Student: Which surface does this antibody Fv cover? Its target is a FabZ family 3-hydroxyacyl-ACP dehydratase from Acetobacteraceae.

Target: MRLETFEMLDRVTERTETRIATACRVPEESPVFEGHFPGYPLLPGVLMVEIMAQTAGWLMVERSGRTRMAVLAKVGEAKLRGQVRPGAALTAVAELIHDGSGYAVLRGELSEGTQKVAEVELTLKTFPFPVPELREAVVRRAEVLGL

Starting design: VH: QVQLQESGPGLVKPSETLSLTCTVSGGSVSDYRYIWGWIRQPPGKGLEWIGSINFVGMTNYNPSLKSRVTISVDTSKNQFSLKMNSMTAADTAVYYCARGKSSSIFSPLFSLLTGAEYWGQGTLVTVSS VL: QSALTQPPSVSGAPGQRVAISCTGSSAYIGGGNLVHWYQQLPRTAPKLLIYGNSKRPSGVPDRFSGSQSGTSASLVITGLQPEDEADYFCQSANALRGIVVFGTGTKVTVL

Predicted complex (target, then binder):
Amino acid sequence: MRLETFEMLDRVTERTETRIATACRVPEESPVFEGHFPGYPLLPGVLMVEIMAQTAGWLMVERSGRTRMAVLAKVGEAKLRGQVRPGAALTAVAELIHDGSGYAVLRGELSEGTQKVAEVELTLKTFPFPVPELREAVVRRAEVLGL
Amino acid sequence: QVQLQESGPGLVKPSETLSLTCTVSGGSVSDYRYIWGWIRQPPGKGLEWIGSINFVGMTNYNPSLKSRVTISVDTSKNQFSLKMNSMTAADTAVYYCARGKSSSIFSPLFSLLTGAEYWGQGTLVTVSS
Amino acid sequence: QSALTQPPSVSGAPGQRVAISCTGSSAYIGGGNLVHWYQQLPRTAPKLLIYGNSKRPSGVPDRFSGSQSGTSASLVITGLQPEDEADYFCQSANALRGIVVFGTGTKVTVL
Repeated sequence: MRLETFEMLDRVTERTETRIATACRVPEESPVFEGHFPGYPLLPGVLMVEIMAQTAGWLMVERSGRTRMAVLAKVGEAKLRGQVRPGAALTAVAELIHDGSGYAVLRGELSEGTQKVAEVELTLKTFPFPVPELREAVVRRAEVLGL
Repeated sequence: QVQLQESGPGLVKPSETLSLTCTVSGGSVSDYRYIWGWIRQPPGKGLEWIGSINFVGMTNYNPSLKSRVTISVDTSKNQFSLKMNSMTAADTAVYYCARGKSSSIFSPLFSLLTGAEYWGQGTLVTVSS
Repeated sequence: QSALTQPPSVSGAPGQRVAISCTGSSAYIGGGNLVHWYQQLPRTAPKLLIYGNSKRPSGVPDRFSGSQSGTSASLVITGLQPEDEADYFCQSANALRGIVVFGTGTKVTVL
């Protein structure tokens, strides 16, 4: 996980047709923590949403048999329920609510152990890969994640 | 190196439509890693973000301008464009195109969050009768 | 009213330190929204000076530094030089809504 480049996920731990789970560890040090907050570093809420959004995106990529990609189109209701410190081990879950033609709605949850620290509703736009090089990059990333 | 160049009319009559084009060289408007934006600066004043467009054609607009702005991409010409309806004297400004990094391949809504790394030279657009 | 407020001007003698504040609401500064800074020399396009609160692009001298705390960000110039006389703009975004905002701008004068 590299927060300043938004490389948020370390591995996929579980996947079904409608659900995916991922794991990541928040680094002990990052430029992100310098301003958030001096003396009391915390993972920003927008990056918690990014973890859940990337998790949701991978469900939709894999569900399509890697023929389609997904991008975040809308962040719905988001609830930030807990603080996340450097070194935290996080689990994200995305669950498919609705698979439309060309879009999907998912529920994202982020947890540290048994404690839910965030949840969000996400709308993704889905479409064929616009160029082969992007599909190749996505396939390489999927291998890194254990897909 | 990536270069951005604005083109279009320097003079627009009140109530008419501004049309500007940004030509990209040394890179591609279809590159998923980047997002493309329009920013303006009235003479002697600050910078105002107009909107941005990503590699799949998804746009975000300044809410104060949204009703009269359209940003589009022409991949065959490696360009992106700004159209702004109903121009008034208050729209007189230098118009810039710019490129920023996308925060994620899944999250293009976070556009320009990494800053606008490359800017065009800017083009002055005057609205006058 | 602008969402990000900067002082209209600051000044310093060569070799001195100047600081430029950028203040906003929690929708734009804080909570993971990163702040970027641009230098604009007269009659030129803005140039990215600081990104991600505190990171310097290649070629930017280390006398420029950025920080963010609470709903405020700061650009600091140490060892002020005549070529630093320019306009400086902060920029942030509401990341969840995809709305980008620039600060009101600060003119730095080297005395």

Tutor: It covers helices bearing Val46, Glu50, Gln54 and Trp58, the strand from Met69 to Val75, and patches around Phe6, Pro31 and Leu134. Target residues have no prefix, while H: and L: mark the binder's heavy and light chains, each numbered sequentially. Every structure, gain, loss and tie here is computed rather than measured.

Student: The first step combines H:S107R, L:G32F, L:L34I and L:S54G. H:Ser107 hydrogen-bonds to Glu50, L:Gly32 grazes Pro44 and Val46, and the others lack lasting contacts. Briefly, the effect on binding?

Tutor: It is predicted to suffer badly, with no reliable placement on the target. Arginine or phenylalanine may crowd the interface, but no single substitution can be blamed.

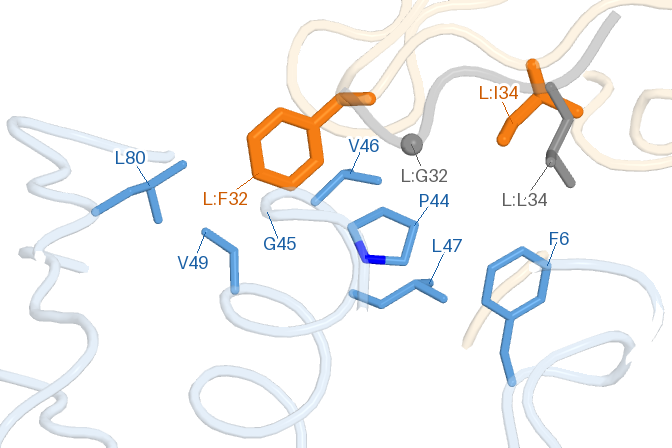
L:G32F and L:L34I are overlaid on the earlier pose near Phe6, Pro44 and Val46, with old side chains gray, new ones orange and target residues blue. Each close-up shows one of several predicted models, with close polar atoms joined by dashes; the discussion ignores those that don't recur across predictions.

Student: H:Leu109, in CDR-H3, rests against Leu72. How would binding shift with H:L109V?

Tutor: It is expected to stay about level, so leucine remains. The shorter valine loses touch with Leu72, suggesting that this contact contributes little.

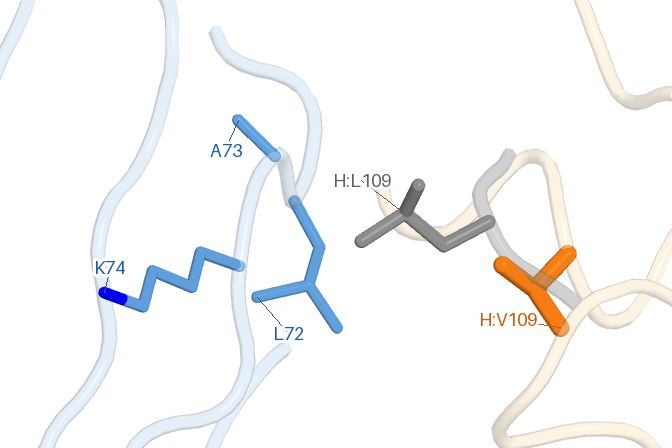
H:L109V is shown beside Leu72, Ala73 and Lys74.

Student: L:Ser54, in CDR-L2, has no regular target partner. Should L:S54D count as a downgrade from the running best?

Tutor: Yes, a predicted downgrade, and the binding position becomes uncertain. The new negative charge might repel nearby Glu34, though no contact establishes that.

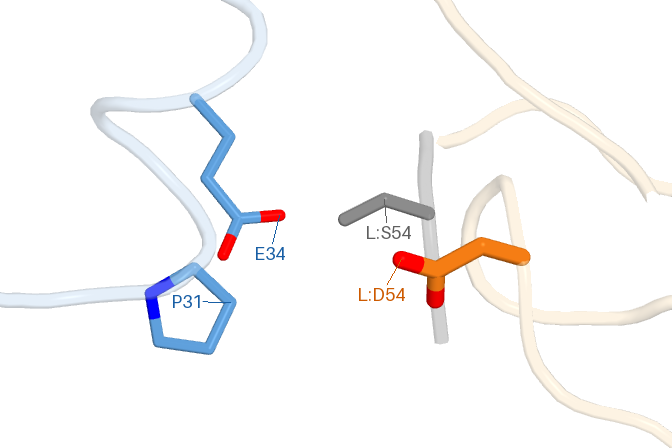
L:S54D is shown with Pro31 and Glu34.

Student: Its neighbour L:Lys55 also lacks a lasting contact. Would L:K55T be a step backward?

Tutor: No, the prediction is more like standing still, so lysine stays. Threonine finds no partner either. Elsewhere, H:Tyr32 gains Ala137 and H:Ile105 gains Val138 while L:Leu96 loses Val49, apparently to little net effect.

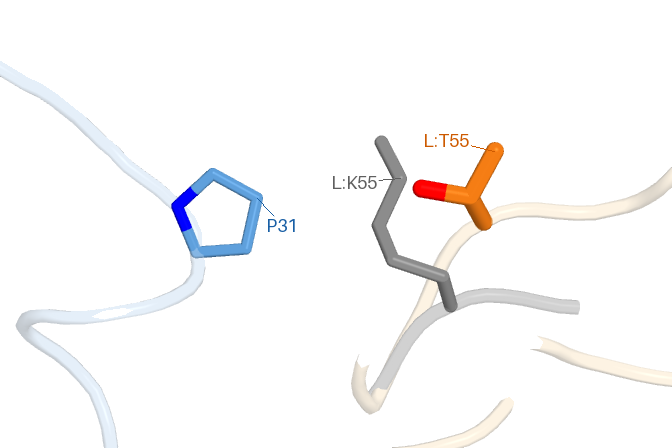
L:K55T is shown with Pro31.

Student: Next come H:Y32L, H:S103F, H:S107W and H:P108V, whose original residues meet Leu134, Phe6, Glu50 and Val71, respectively. What happens to binding?

Tutor: Predicted binding falls sharply, and no dependable complex emerges. Bulk beside Glu50 or loss of proline's rigidity could disturb CDR-H3, but the effects are entangled.

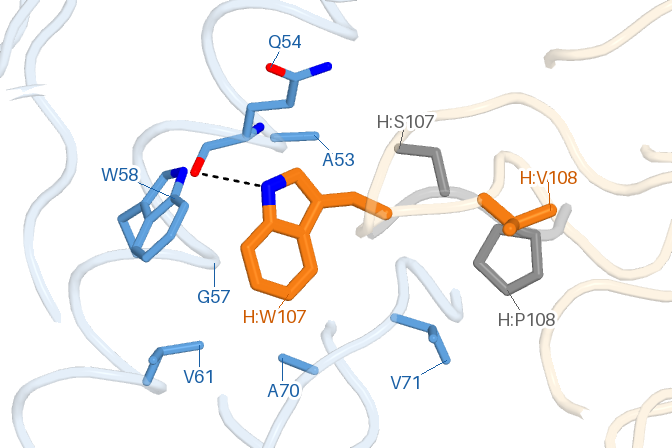
H:S107W and H:P108V are shown near Gln54, Trp58 and Val71.

Student: How would binding shift with H:S107W alone, replacing the serine bonded to Glu50?

Tutor: It is expected to weaken, and the binder's placement is unresolved. Tryptophan removes the hydroxyl and probably needs more room than this site offers.

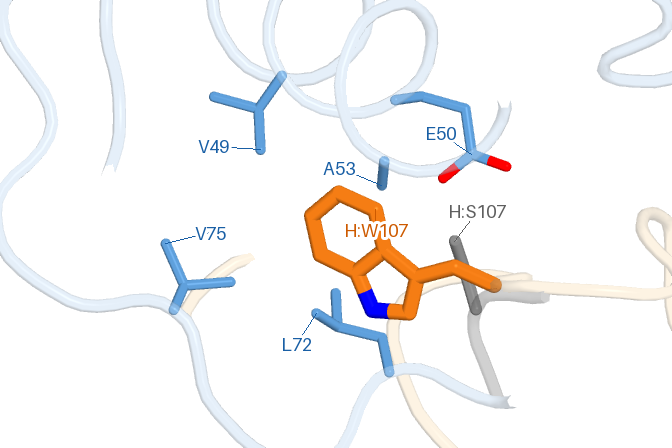
H:S107W is shown among Val49, Glu50, Ala53 and Leu72.

Student: L:Ala95, in CDR-L3, only brushes Val46. Is L:A95W a downgrade?

Tutor: No, a predicted upgrade, and it becomes the running best. Tryptophan lies against Phe6 and Val46, probably covering hydrophobic surface that alanine cannot reach. H:Phe110 also gains Phe6, and L:Leu34 gains Glu4 and Val32.

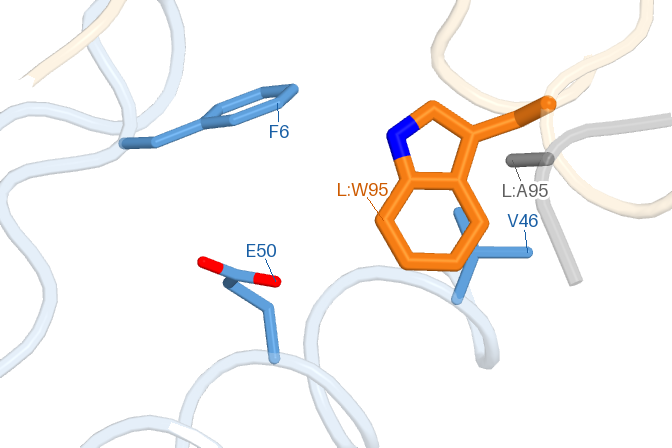
L:A95W is shown with Phe6, Val46 and Glu50.

Student: L:Leu34, in CDR-L1, now touches Glu4, Pro31 and Val32. Would L:L34P set the binder back?

Tutor: Yes, modelled binding worsens greatly, with no trustworthy arrangement. Proline has less reach and restricts the backbone, so it may spoil both packing and loop shape.

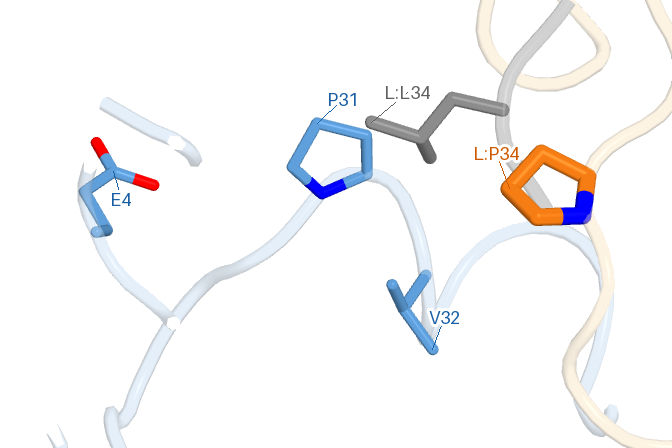
L:L34P is shown beside Glu4, Pro31 and Val32.

Student: H:Tyr32, in CDR-H1, leans on Leu134. Briefly, H:Y32N and binding?

Tutor: A large predicted loss. Asparagine still meets Leu134, and L:Trp95 gains Val49, but H:Phe110 leaves Phe6 and L:Asn53 loses its hydrogen bond to Glu34. A small amide probably suits leucine less than a ring does, though that hardly explains so large a drop.

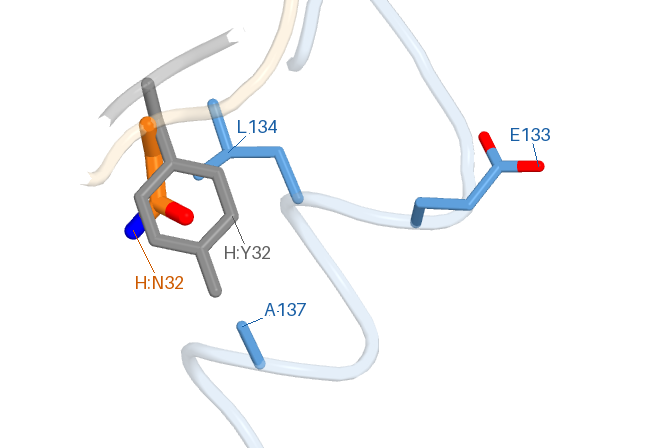
H:Y32N is shown with Glu133, Leu134 and Ala137.

Student: Consider H:S30R, H:S104G, H:S107F and L:N53G. H:Ser30 has no stable contact, H:Ser104 skims Phe6 and Gln54, and H:Ser107 and L:Asn53 hydrogen-bond to Glu50 and Glu34, respectively. How would binding shift?

Tutor: It is expected to weaken greatly, and no convincing fit appears. Removing hydrogen-bonding groups from beside both glutamates may contribute, as may crowding at H:107.

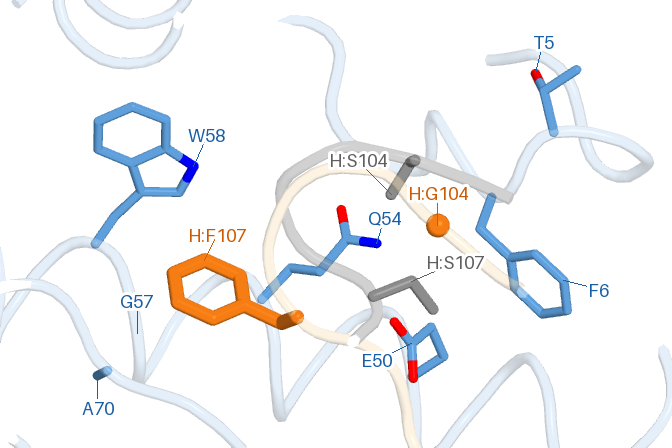
H:S107F and H:S104G are shown near Phe6, Glu50 and Gln54.

Student: L:Trp95 spans Phe6 and Val46. Should L:W95F be considered a downgrade?

Tutor: Yes, according to the prediction. Phenylalanine keeps Val46 but misses Phe6, suggesting that reach matters here. L:Leu34 also loses Val32. A new hydrogen bond from H:Ser104 to Glu50 and separation of the positively charged L:Lys55 and Arg2 apparently fail to compensate.

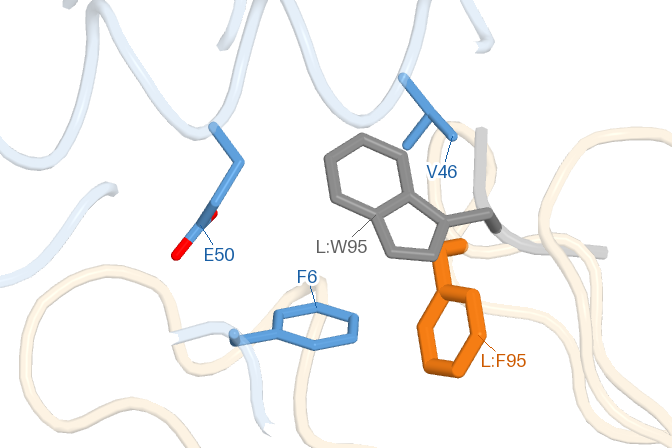
L:W95F is shown with Phe6, Val46 and Glu50.

Student: Now take H:F55Y, H:F106R, H:F110S and L:G52Y. H:Phe55 contacts Met69, Pro130 and Leu134; H:Phe106 meets Gln54 and Trp58; H:Phe110 meets Phe6 and Glu50; L:Gly52 grazes Pro31. A step backward?

Tutor: Yes, predicted binding is far worse, with no clear docking position. Trading two CDR-H3 rings for polar side chains plausibly strips away hydrophobic packing, although neither change is isolated.

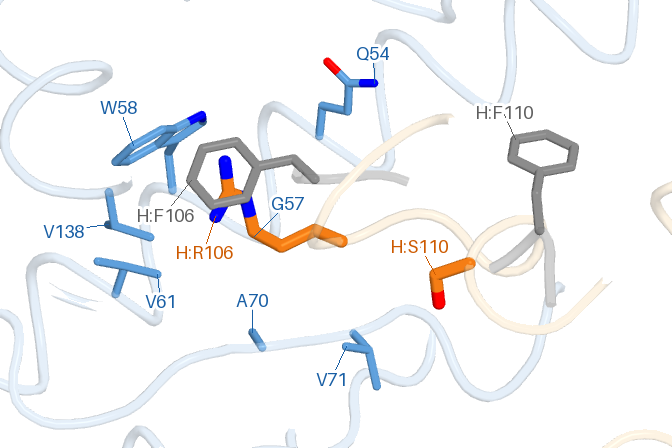
H:F106R and H:F110S are shown with Gln54, Trp58 and Val61.

Student: H:Val56, in CDR-H2, sits against Phe127. What does H:V56F do to binding?

Tutor: It severely impairs it in the prediction, leaving the complex ill defined. The ring may be too large for the space valine occupies.

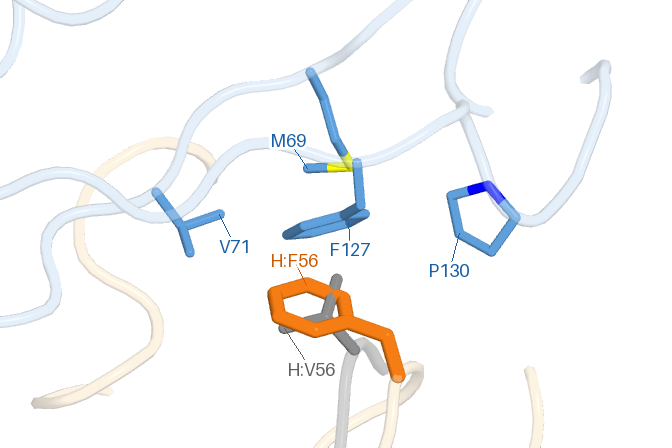
H:V56F is shown among Met69, Val71, Phe127 and Pro130.

Student: How would binding respond to H:S104G, H:F110W, L:G30Y and L:N53S? H:Ser104 brushes Phe6 and Gln54, H:Phe110 contacts Phe6 and Glu50, L:Gly30 skims Gly35 and His36, and L:Asn53 bonds to Glu34.

Tutor: It is expected to weaken. L:Tyr30 settles against His36, Phe37 and Pro44, L:Trp95 gains Glu50, and L:Lys55 moves clear of Arg2. However, the other substituted residues hold no contacts, and L:Leu34 loses Glu4 and Val32. Those losses seem to outweigh the new patch.

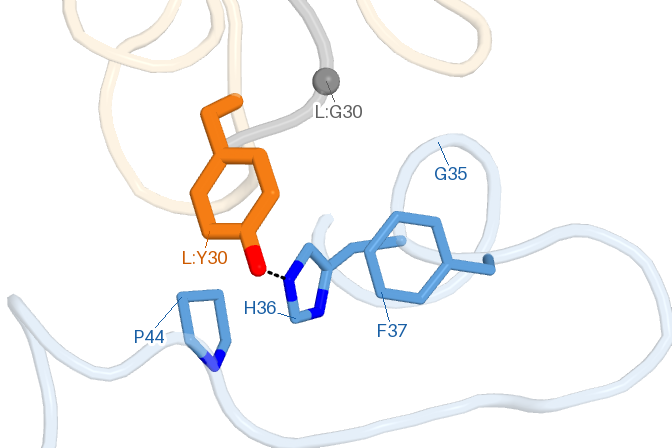
L:G30Y is shown with Gly35, His36, Phe37 and Pro44.

Student: Next are H:G57E, H:S103D, H:L109R and L:W95R. H:Gly57 has no regular partner, H:Ser103 touches Phe6, H:Leu109 touches Leu72, and L:Trp95 covers Phe6 and Val46. Is this variant a downgrade?

Tutor: No, a large predicted upgrade, and all four enter the running best. H:Arg109 keeps Leu72 and hydrogen-bonds to the Ala73 backbone. H:Asp103 and L:Arg95 both touch Phe6, while H:Glu57 stays unpartnered. Elsewhere, H:Val56 gains Val71, and H:Ser104 gains Phe6 and a bond to Glu50, while H:Phe55 loses Met69 and Pro130 and L:Leu34 loses Glu4. Arginine's long stem and polar tip may suit this mixed surface, but the credit belongs to the whole set.

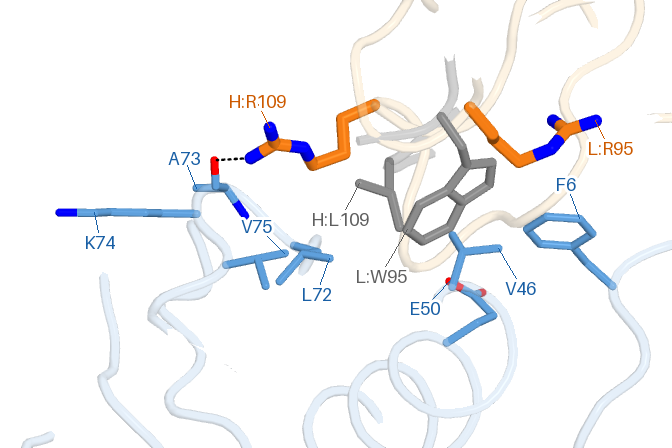
L:W95R and H:L109R are shown with Phe6, Glu50, Leu72 and Ala73.

Student: H:Ser107 now bonds to Glu50 and touches Leu72. Would H:S107T be a step backward?

Tutor: No, a predicted step forward, which is kept. Threonine preserves both contacts and also presses against Glu50. L:Arg95 gains a salt bridge to Glu50, although H:Val56 and H:Ser104 lose their recent gains. One extra methyl probably fills space without sacrificing the hydroxyl or causing the crowding suspected with tryptophan.

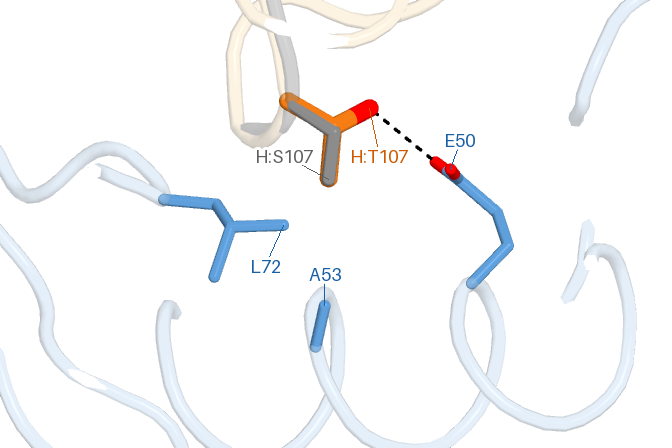
H:S107T is shown beside Glu50, Ala53 and Leu72.

Student: H:Phe106 nestles among Gln54, Gly57, Trp58, Val61 and Met69, with a hydrogen bond between its backbone and Leu72's. Briefly, H:F106Y and binding?

Tutor: Predicted binding is impaired, so phenylalanine stays. Tyrosine keeps only Gln54 and Trp58 while adding Arg141. Elsewhere, H:Tyr32 gains Ala137, H:Phe55 gains Leu134 and H:Val56 gains Met69, but H:Met58 loses Ala73, H:Ile105 loses Met69 and H:Thr107 loses its bond to Glu50. The added hydroxyl probably fits this largely nonpolar pocket poorly and displaces the loop.

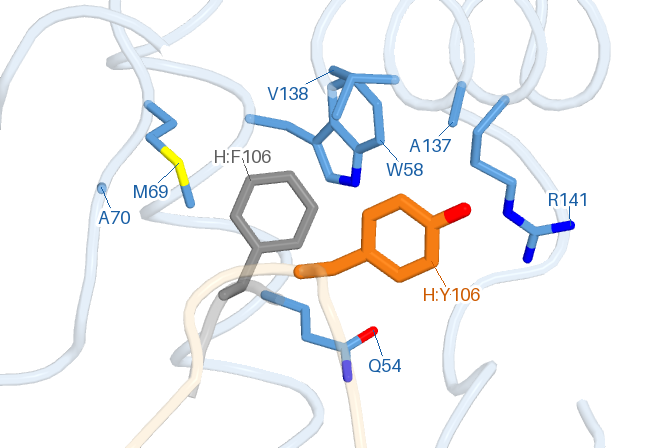
H:F106Y is shown with Gln54, Trp58, Met69 and Arg141.

Student: Which design comes out best overall?

Tutor: The one carrying H:G57E, H:S103D, H:S107T, H:L109R and L:A95R relative to the start. It is predicted to bind far better, with a confidently modelled interface.

Final design: VH: QVQLQESGPGLVKPSETLSLTCTVSGGSVSDYRYIWGWIRQPPGKGLEWIGSINFVEMTNYNPSLKSRVTISVDTSKNQFSLKMNSMTAADTAVYYCARGKSDSIFTPRFSLLTGAEYWGQGTLVTVSS VL: QSALTQPPSVSGAPGQRVAISCTGSSAYIGGGNLVHWYQQLPRTAPKLLIYGNSKRPSGVPDRFSGSQSGTSASLVITGLQPEDEADYFCQSANRLRGIVVFGTGTKVTVL

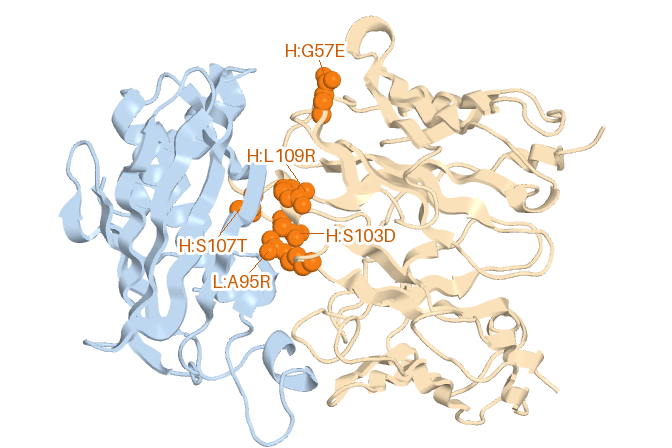
The whole final complex is shown with the target pale blue, the binder pale orange and side chains that differ from the start as orange spheres.

Student: So what does this target want from a binder?

Tutor: At the centre, the predictions favor a closely fitted CDR-H3: phenylalanine at H:106 in the pocket by Trp58, and a small hydroxyl-bearing residue at H:107 for Glu50, preferably threonine. H:Pro108 and H:Phe110 add hydrophobic contacts along the strand, though neither is varied alone. At L:95 they favor a side chain long enough to reach Phe6. Tryptophan helps by itself, while arginine can also pair with Glu50, but its benefit is seen only alongside H:Glu57, H:Asp103 and H:Arg109.

Around that centre, they favor keeping H:Tyr32 against Leu134, compact H:Val56 against Phe127, L:Leu34 against Pro31 and Val32, and, less certainly, L:Asn53 bonded to Glu34. They argue against bulky rings at H:56 or H:107, a hydroxyl on the H:106 ring, asparagine at H:32, proline at L:34 and aspartate at L:54.